# Interface edits in a minibinder against a bacterial periplasmic heavy metal sensor

The binder covers a largely helical surface of a bacterial periplasmic heavy metal sensor. This surface includes a hydrophobic segment near the N-terminus, a central aromatic patch and a stretch rich in arginine and leucine. The 64-residue binder meets it with two helices, of which helix 2 supplies most of the interface.

Target sequence: MTFAAVSFAILFLLTTMPPARAQNSYSEFERGLQLSDPQRAQVEDIRNRYINDWQNMRRESARKRMELRELSRDPAANAARIGRVQGELRDLDTARHNSYRQYRSEVSRTLNDRQRQQYNTFCDQERRNRMRERSFGTGRHGR

Starting binder sequence: MKEVLERLEQAEKELSEAYERFLKENSDASKDKKRDVLLTHMYLADIIGDGKNRVLHIMWNGPD

Predicted starting complex, target first:
């Protein structure tokens, strides 16, 4: 198996939406909530803000990783700055997880009791899947 | 650990290129389809980013 074969698998995963993947798409799940028109507008606005925040934090993290690479050319001279940038990357990771939790909380507040239960079930399944994957790594969660 | 980081960076680059190609080749796709692909891209990008942060932590602070 080459890197090209793995890359094509990722590309096919992104570019296909096969109905047999055993997971409903987010759009199918959202349709099942039966949001009212005001709820839909609120959820779309909340989601767009989350997407914008995600993009900003991704760019900032990339910038910090580049800075670490440059500082690592002379680690003895730059040891203090390396430590500070490492801390800033950890803070960005915490902020990303907090942003996701805030997004979930804001959506939940737009929902009635039935919708909220469906939403919480969906989100719990996503969290359980992520926790199962992370249980094989080092034990730090980015809470 | 340096090699693992390089492989994760390559995977992240290929993921971004695949998403950009989807946008170019599927400009007429439905709003729902574009949203589902974007959310999938964000999920996968987060997994790779988490992996990169863990590798960087190990390289500078040890395996704990």
């Amino acid at each position: 198996m080459t890197f090209a074969a793995v890359s094509f698998a990722i590309l096919f995963l992104l570019t296909t939406m096969p109905p047999a993947r055993a997971q409903n798409s987010y759009s199918e799940f959202e349709r099942g909530l039966q949001l009212s028109d005001p709820q839909r507008a609120q959820v779309e606005d909340i989601r767009n803000r989350y997407i914008n925040d995600w993009q900003n934090m991704r760019r900032e993290s990339a910038r910090k990783r580049m800075e670490l690479r440059e500082l690592s050319r002379d680690p003895a001279a730059n040891a203090a700055r390396i430590g500070r940038v490492q801390g800033e990357l950890r803070d960005l990771d915490t902020a990303r997880h907090n942003s996701y939790r805030q997004y979930r909380s804001e959506v939940s507040r737009t929902l009635n009791d039935r919708q909220r239960q469906q939403y919480n079930t969906f989100c719990d399944q996503e969290r359980r899947n992520r926790m199962r994957e992370r249980s094989f790594g080092t034990g730090r969660h980015g809470r | 650990m340096k090699e693992v980081l390089e492989r994760l960076e390559q995977a992240e680059k290929e993921l971004s290129e695949a998403y950009e190609r989807f946008l170019k080749e599927n400009s007429d796709a439905s709003k729902d389809k574009k949203r589902d692909v974007l959310l999938t891209h964000m999920y996968l990008a987060d997994i790779i980013g988490d992996g990169k942060n863990r590798v960087l932590h190990i390289m500078w602070n040890g395996p704990d």

All structures and binding outcomes are computed rather than measured, with designs ranked by how a model scores their interfaces. Each design is made from, and compared with, the incumbent, the best design up to that point.

## M42F

M42F, in the middle of helix 2, scores far below the starting design. Binder Met42 rests against target Tyr50, Ile51 and Trp54, whereas the phenylalanine variant cannot be placed reliably on the target. Both side chains are hydrophobic, so the likely difficulty is shape: methionine can bend to fit where a rigid ring cannot.

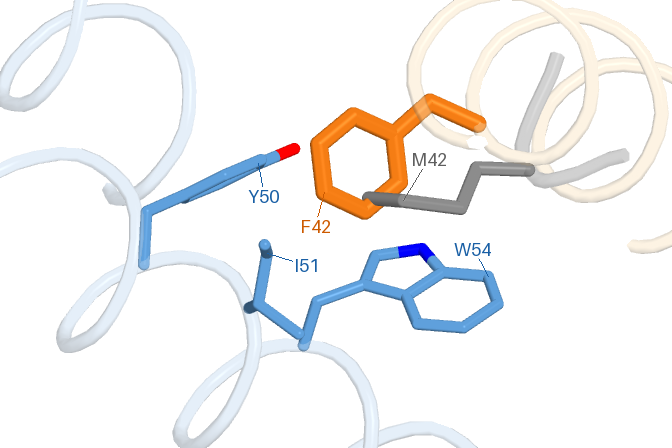
M42F is shown beside target Tyr50, Ile51 and Trp54, with the old side chain gray, the new one orange and target residues blue. These views use one predicted model apiece and draw its polar contacts as dashes; a bond that most other predictions lack is treated as absent in the text.

## T40S/M42Y/L44I

The helix 2 combination T40S/M42Y/L44I is predicted to bind far worse. In the incumbent, binder Thr40 lies against target Leu14, which binder Leu44 only grazes. The edited complex is too uncertain to interpret. Another ring at position 42 is a plausible cause, although the three edits cannot be separated.

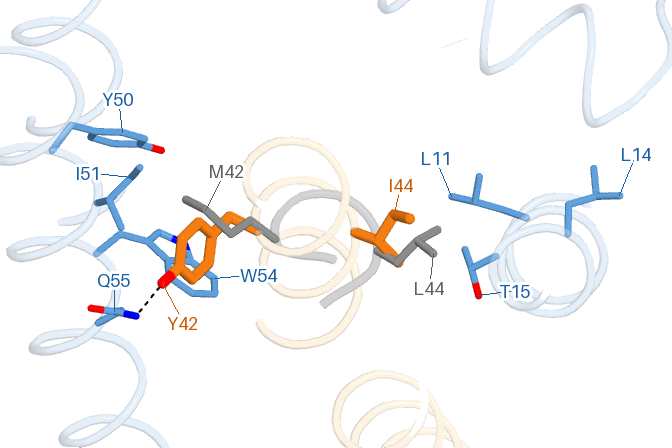
M42Y and L44I are shown with target Leu14, Tyr50, Ile51 and Trp54.

## D46W

D46W, on helix 2, is predicted to impair binding severely. Binder Asp46 hydrogen-bonds to target Trp54 and forms a salt bridge with target Arg96, fitting closely against both. No dependable bound arrangement emerges with tryptophan, which lacks the carboxylate for those bonds and is probably too bulky here.

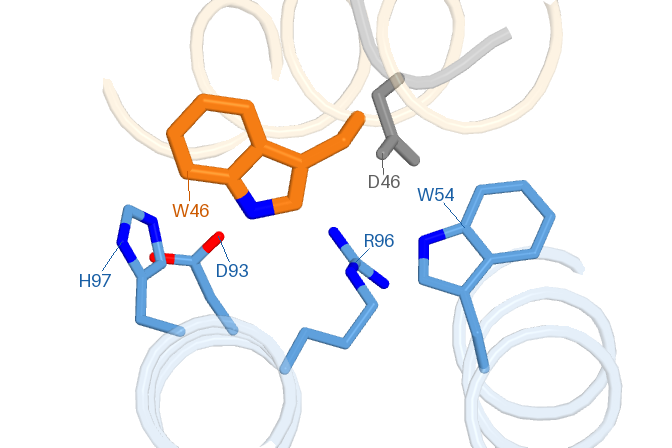
D46W is shown among target Trp54, Asp93, Arg96 and His97.

## D46E

At the same position, D46E is inferior by the score. Glutamate retains the hydrogen bond to target Trp54 and the salt bridge with target Arg96, but no longer fits closely against the arginine. Elsewhere, binder Leu15 loses target Leu14 and binder Trp60 gains target Ile82. The extra methylene may alter how this incumbent sits.

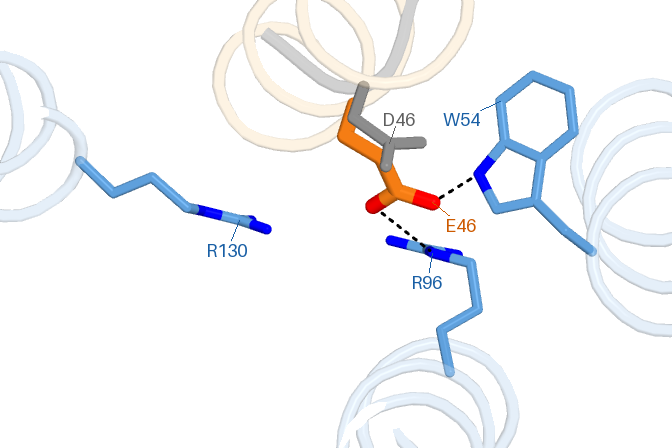
D46E appears with target Trp54, Arg96 and Arg130.

## E12M

E12M, on helix 1, scores below the incumbent. Both side chains only brush target Arg58, and binder Trp60 gains contact with target Ile82, so direct contacts do not explain the decline. Removing a negative charge near an arginine may cost some longer-range attraction.

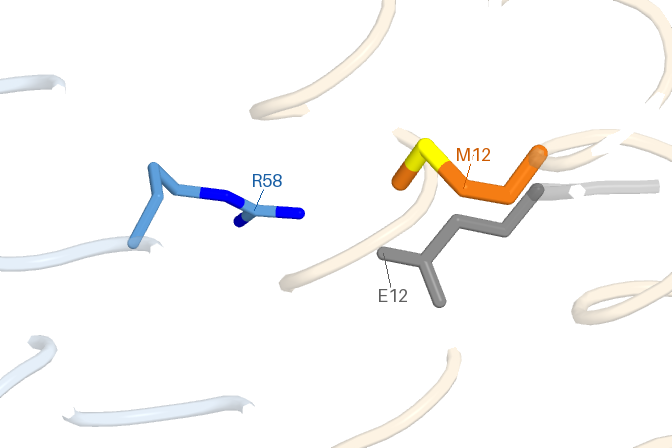
E12M appears beside target Arg58.

## A45M

The helix 2 edit A45M leaves predicted binding about the same. Binder Ala45 touches target Trp54, and methionine keeps that contact while extending to target Arg58. Binder Phe22 meanwhile loses target Thr15. There seems to be room for a longer neutral side chain, but no net benefit, and the starting design remains the incumbent.

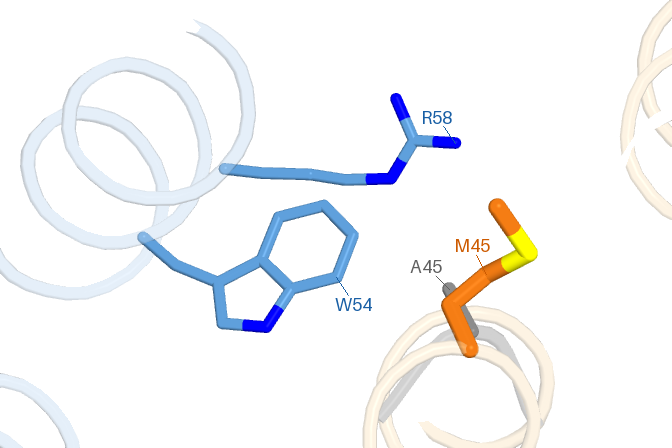
A45M is shown with target Trp54 and Arg58.

## S16D

S16D, on helix 1, is predicted to improve binding. The hydrogen bond from binder Ser16 to target Arg58 becomes a salt bridge. Binder Asp50 also gains a hydrogen bond to target His97, while binder Leu56 loses target Arg65. Pairing the arginine with a full negative charge probably accounts for the gain, and S16D is carried forward.

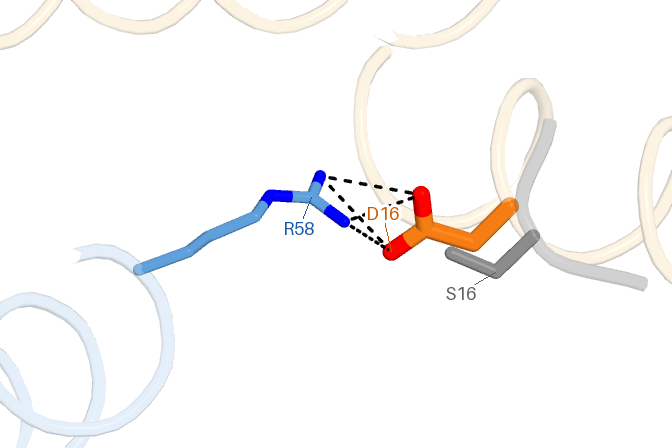
S16D is shown beside target Arg58.

## K2I

K2I, at the start of helix 1, scores above the S16D incumbent. Binder Lys2 has no lasting partner, whereas isoleucine lightly touches target Arg69 and binder Leu5 settles against the same residue. Removing a positive charge may let this end of the helix approach the arginine.

Changes also reach helix 2, where binder Arg35 gains target Tyr26 and binder Leu56 regains target Arg65, although some contacts with target Ser27, Arg47 and His97 lapse. K2I joins S16D in the incumbent.

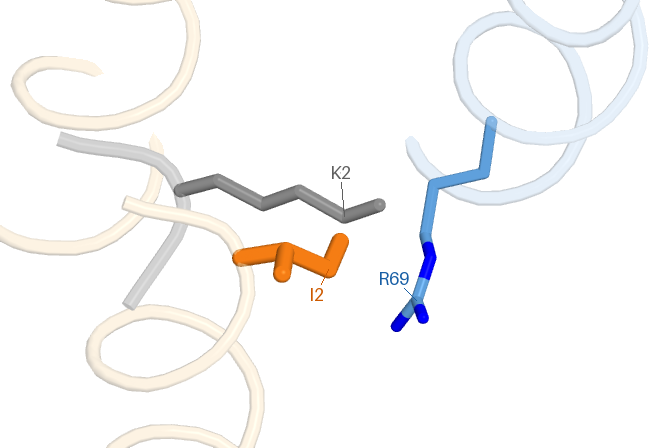
K2I appears with target Arg69.

## A45R

With A45R on helix 2, the design is far inferior by the score. Arginine preserves the contact that alanine makes with target Trp54, but places a positive charge beside target Arg58. The salt bridge from binder Asp16 to that residue disappears, as do the contacts of binder Leu5 with target Arg69 and binder Arg35 with target Tyr26. Since methionine is tolerated here, repulsion is a likelier cause than length.

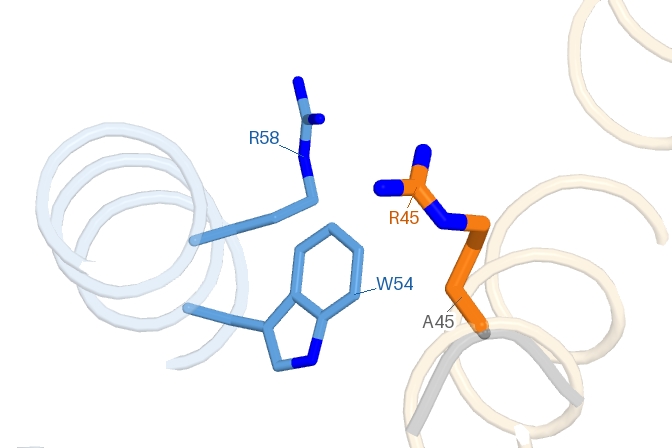
A45R is drawn with target Trp54 and Arg58.

## W60Y

W60Y, near the end of helix 2, scores level with the incumbent and is not retained. Binder Trp60 lies against target Leu68, Ser72 and Gln86. Tyrosine keeps the first two, exchanges the third for target Ile82 and hydrogen-bonds to the serine. This patch apparently does not require the larger ring.

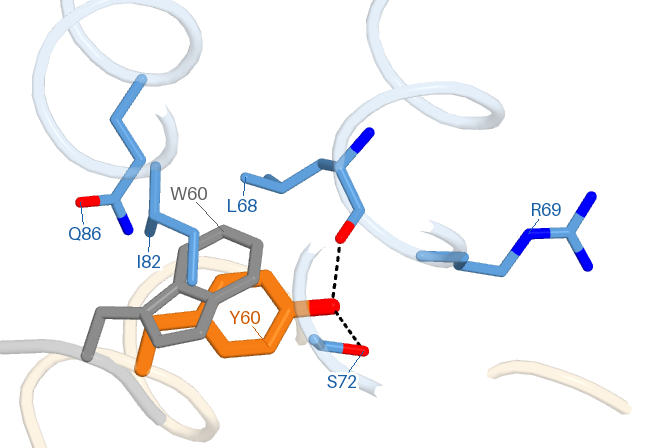
W60Y is shown among target Leu68, Ser72, Ile82 and Gln86.

## D46R

The charge reversal D46R, on helix 2, is predicted to bind far worse. Arginine forms a salt bridge with target Asp93, but gives up the aspartate's hydrogen bond to target Trp54 and faces target Arg96 with a like charge. Neither the new bridge nor an added contact between binder Leu15 and target Ile10 appears to compensate.

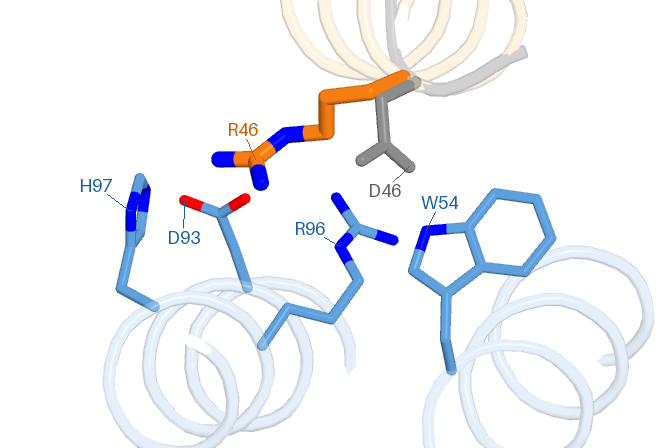
D46R is drawn with target Trp54, Asp93, Arg96 and His97.

## R35M/T40E/W60L

R35M/T40E/W60L, spread along helix 2, is superior by the score. Binder Met35 keeps the arginine's contacts with target Tyr26 and Arg47 without putting a like charge beside the latter. It also touches target Ser27, although hydrogen bonds to that serine from binder positions 35 and 32 are lost. Binder Glu40 exchanges the threonine's contact with target Leu14 for a salt bridge with target Arg130. Binder Leu60 keeps the tryptophan's partners and adds target Ile82.

Relief of repulsion, a new charge pair and a better hydrophobic fit could each contribute, and this design isolates none of them. All three edits are carried forward.

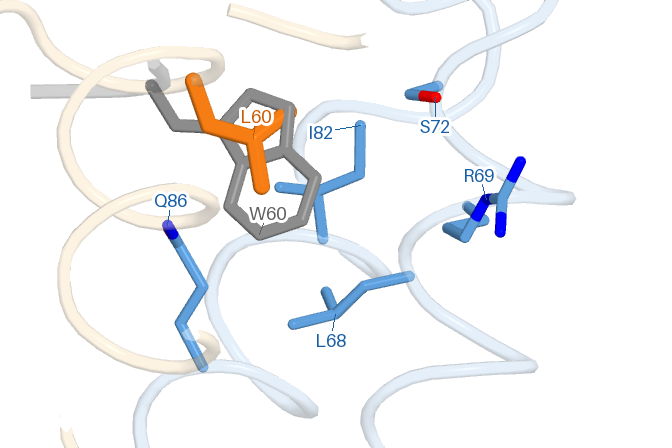
W60L is shown among target Leu68, Ser72, Ile82 and Gln86.

## L15E/M42F/N61S

L15E/M42F/N61S, spanning both helices, scores far below the new incumbent. Binder Glu15 forms salt bridges with target Arg58 and Arg140, where leucine has no stable partner. However, binder Phe42 keeps only target Trp54, losing target Tyr50 and Ile51, and binder Ser61 lacks the asparagine's hydrogen bond to target Gln86. The binder also shifts, separating its Glu6 from target Arg69. The result agrees with that of M42F alone, though the other edits may contribute.

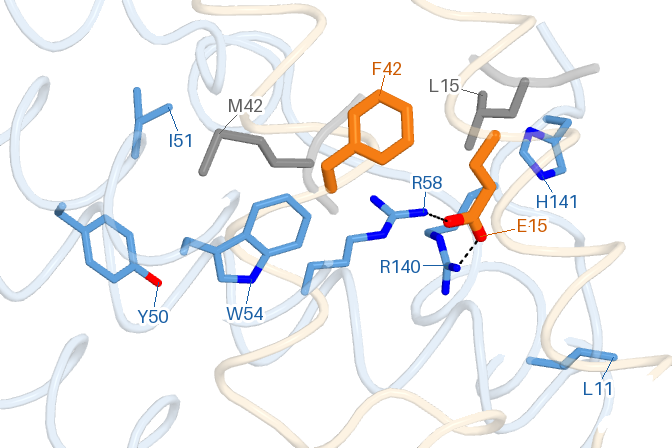
M42F and L15E appear with target Tyr50, Ile51, Trp54, Arg58 and Arg140.

## Q10M/E14K/A18G

Predicted binding is essentially unchanged by Q10M/E14K/A18G on helix 1. In the incumbent, binder Gln10 grazes target Phe3, binder Glu14 engages target Ser7 and the backbone of target Ala4, and binder Ala18 meets target Leu11. None of the replacements holds a lasting contact, and the binder shifts, bringing its Val4 against target Phe3. The lost contacts seem minor or replaceable, and the incumbent stands.

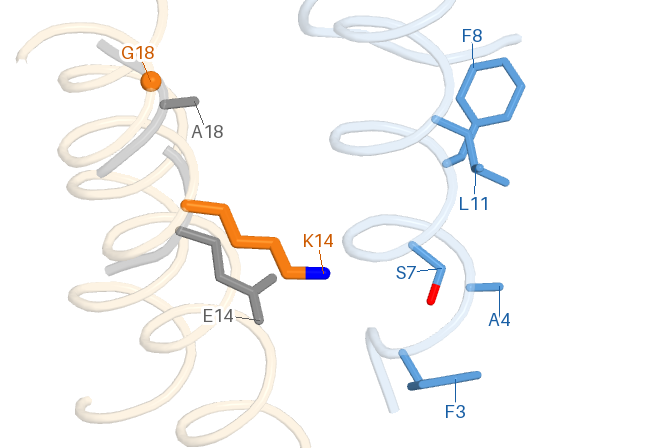
E14K and A18G are shown with target Phe3, Ala4, Ser7 and Leu11.

## D46E on the later incumbent

In this background, the helix 2 edit D46E scores about the same as the incumbent and is not adopted. Glutamate preserves the aspartate's bonds and close fit with target Trp54 and Arg96, and adds a salt bridge with target Arg143. The earlier D46E design loses the close fit with target Arg96, which suggests that tolerance of the longer acid depends on the rest of the binder.

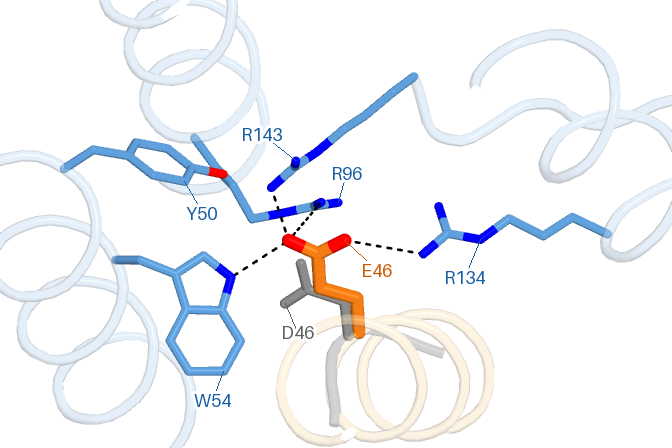
D46E is drawn with target Trp54, Arg96 and Arg143.

## I2K/D46N/N53D

I2K/D46N/N53D, affecting both helices, is predicted to bind about as well as the incumbent, which stays. Binder Lys2 loses the isoleucine's contact with target Arg69. Binder Asn46 still hydrogen-bonds to target Trp54 and touches target Arg96, but without a salt bridge. Binder Asp53 turns a hydrogen bond with target Arg65 into a salt bridge, while lying near the like charge of target Asp93. Gains and losses may cancel, and a charge at position 46 appears dispensable in this combination.

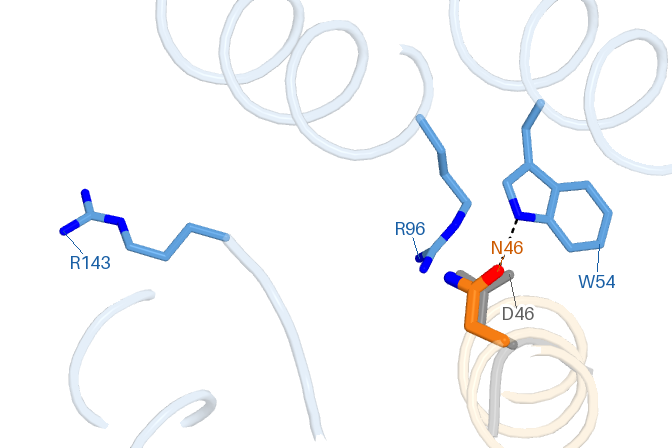
D46N appears with target Trp54, Arg96 and Arg143.

## E40R

E40R, on helix 2, makes no clear difference to the score and is not kept. The salt bridge from binder Glu40 to target Arg130 gives way to contact with target Leu14. Binder Ala18 gains target Ile10, while binder Asp50 loses its bridge with target Arg134. The new contacts may offset the lost charge pairs, or those pairs may matter little.

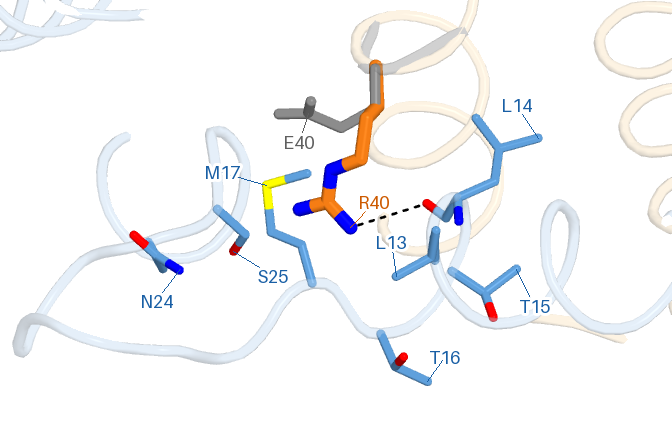
E40R is shown with target Leu13, Leu14, Thr15 and nearby residues.

## E40K

E40K, at the same site, also scores on a par with the incumbent and is not retained. Lysine loses the bridge with target Arg130 and finds no regular partner. That bridge therefore seems to contribute little, which points to R35M, W60L or both as the source of the earlier combined gain.

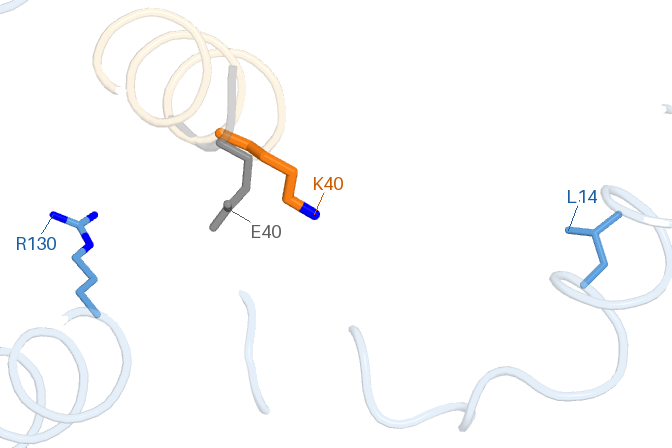
E40K is drawn with target Leu14 and Arg130.

## K2I/S16D/R35M/T40E/W60L

The best design overall carries K2I/S16D/R35M/T40E/W60L. It is predicted to bind far better than the starting design, and its interface is modelled with confidence.

Final binder sequence: MIEVLERLEQAEKELDEAYERFLKENSDASKDKKMDVLLEHMYLADIIGDGKNRVLHIMLNGPD

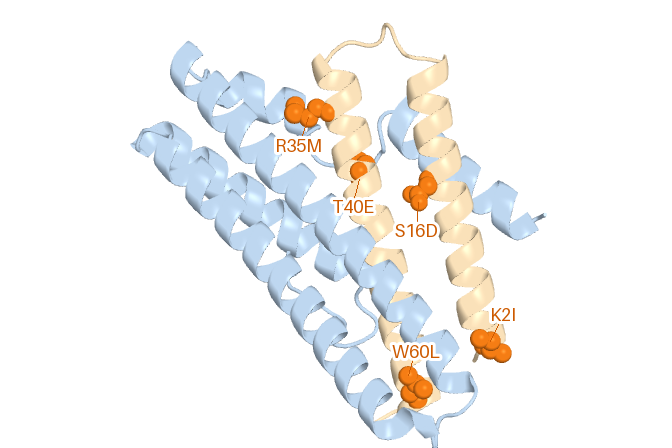
The whole final complex is shown with the target pale blue, the binder pale orange and the side chains that differ from the start as orange spheres.

At the center of the interface, the predictions favor a flexible methionine at binder position 42, against target Tyr50, Ile51 and Trp54, and a compact hydrogen-bond acceptor at position 46, beside target Trp54 and Arg96. Aspartate is the most consistent choice there, with glutamate and asparagine tolerated in particular backgrounds. Position 45 suits a neutral residue such as alanine or methionine.

Around this center, the predictions favor accommodating the target's arginines, with acids at binder positions 12 and 16 near target Arg58 and isoleucine at position 2 near target Arg69. Methionine at position 35, beside target Arg47, and leucine at position 60, against target Leu68 and Ile82, are supported only in combination. Position 40 accepts either charge.

The predictions disfavor aromatic rings at binder position 42, tryptophan or arginine at position 46 and a positive charge at position 45. In these designs, new salt bridges do not make up for disrupting the central contacts.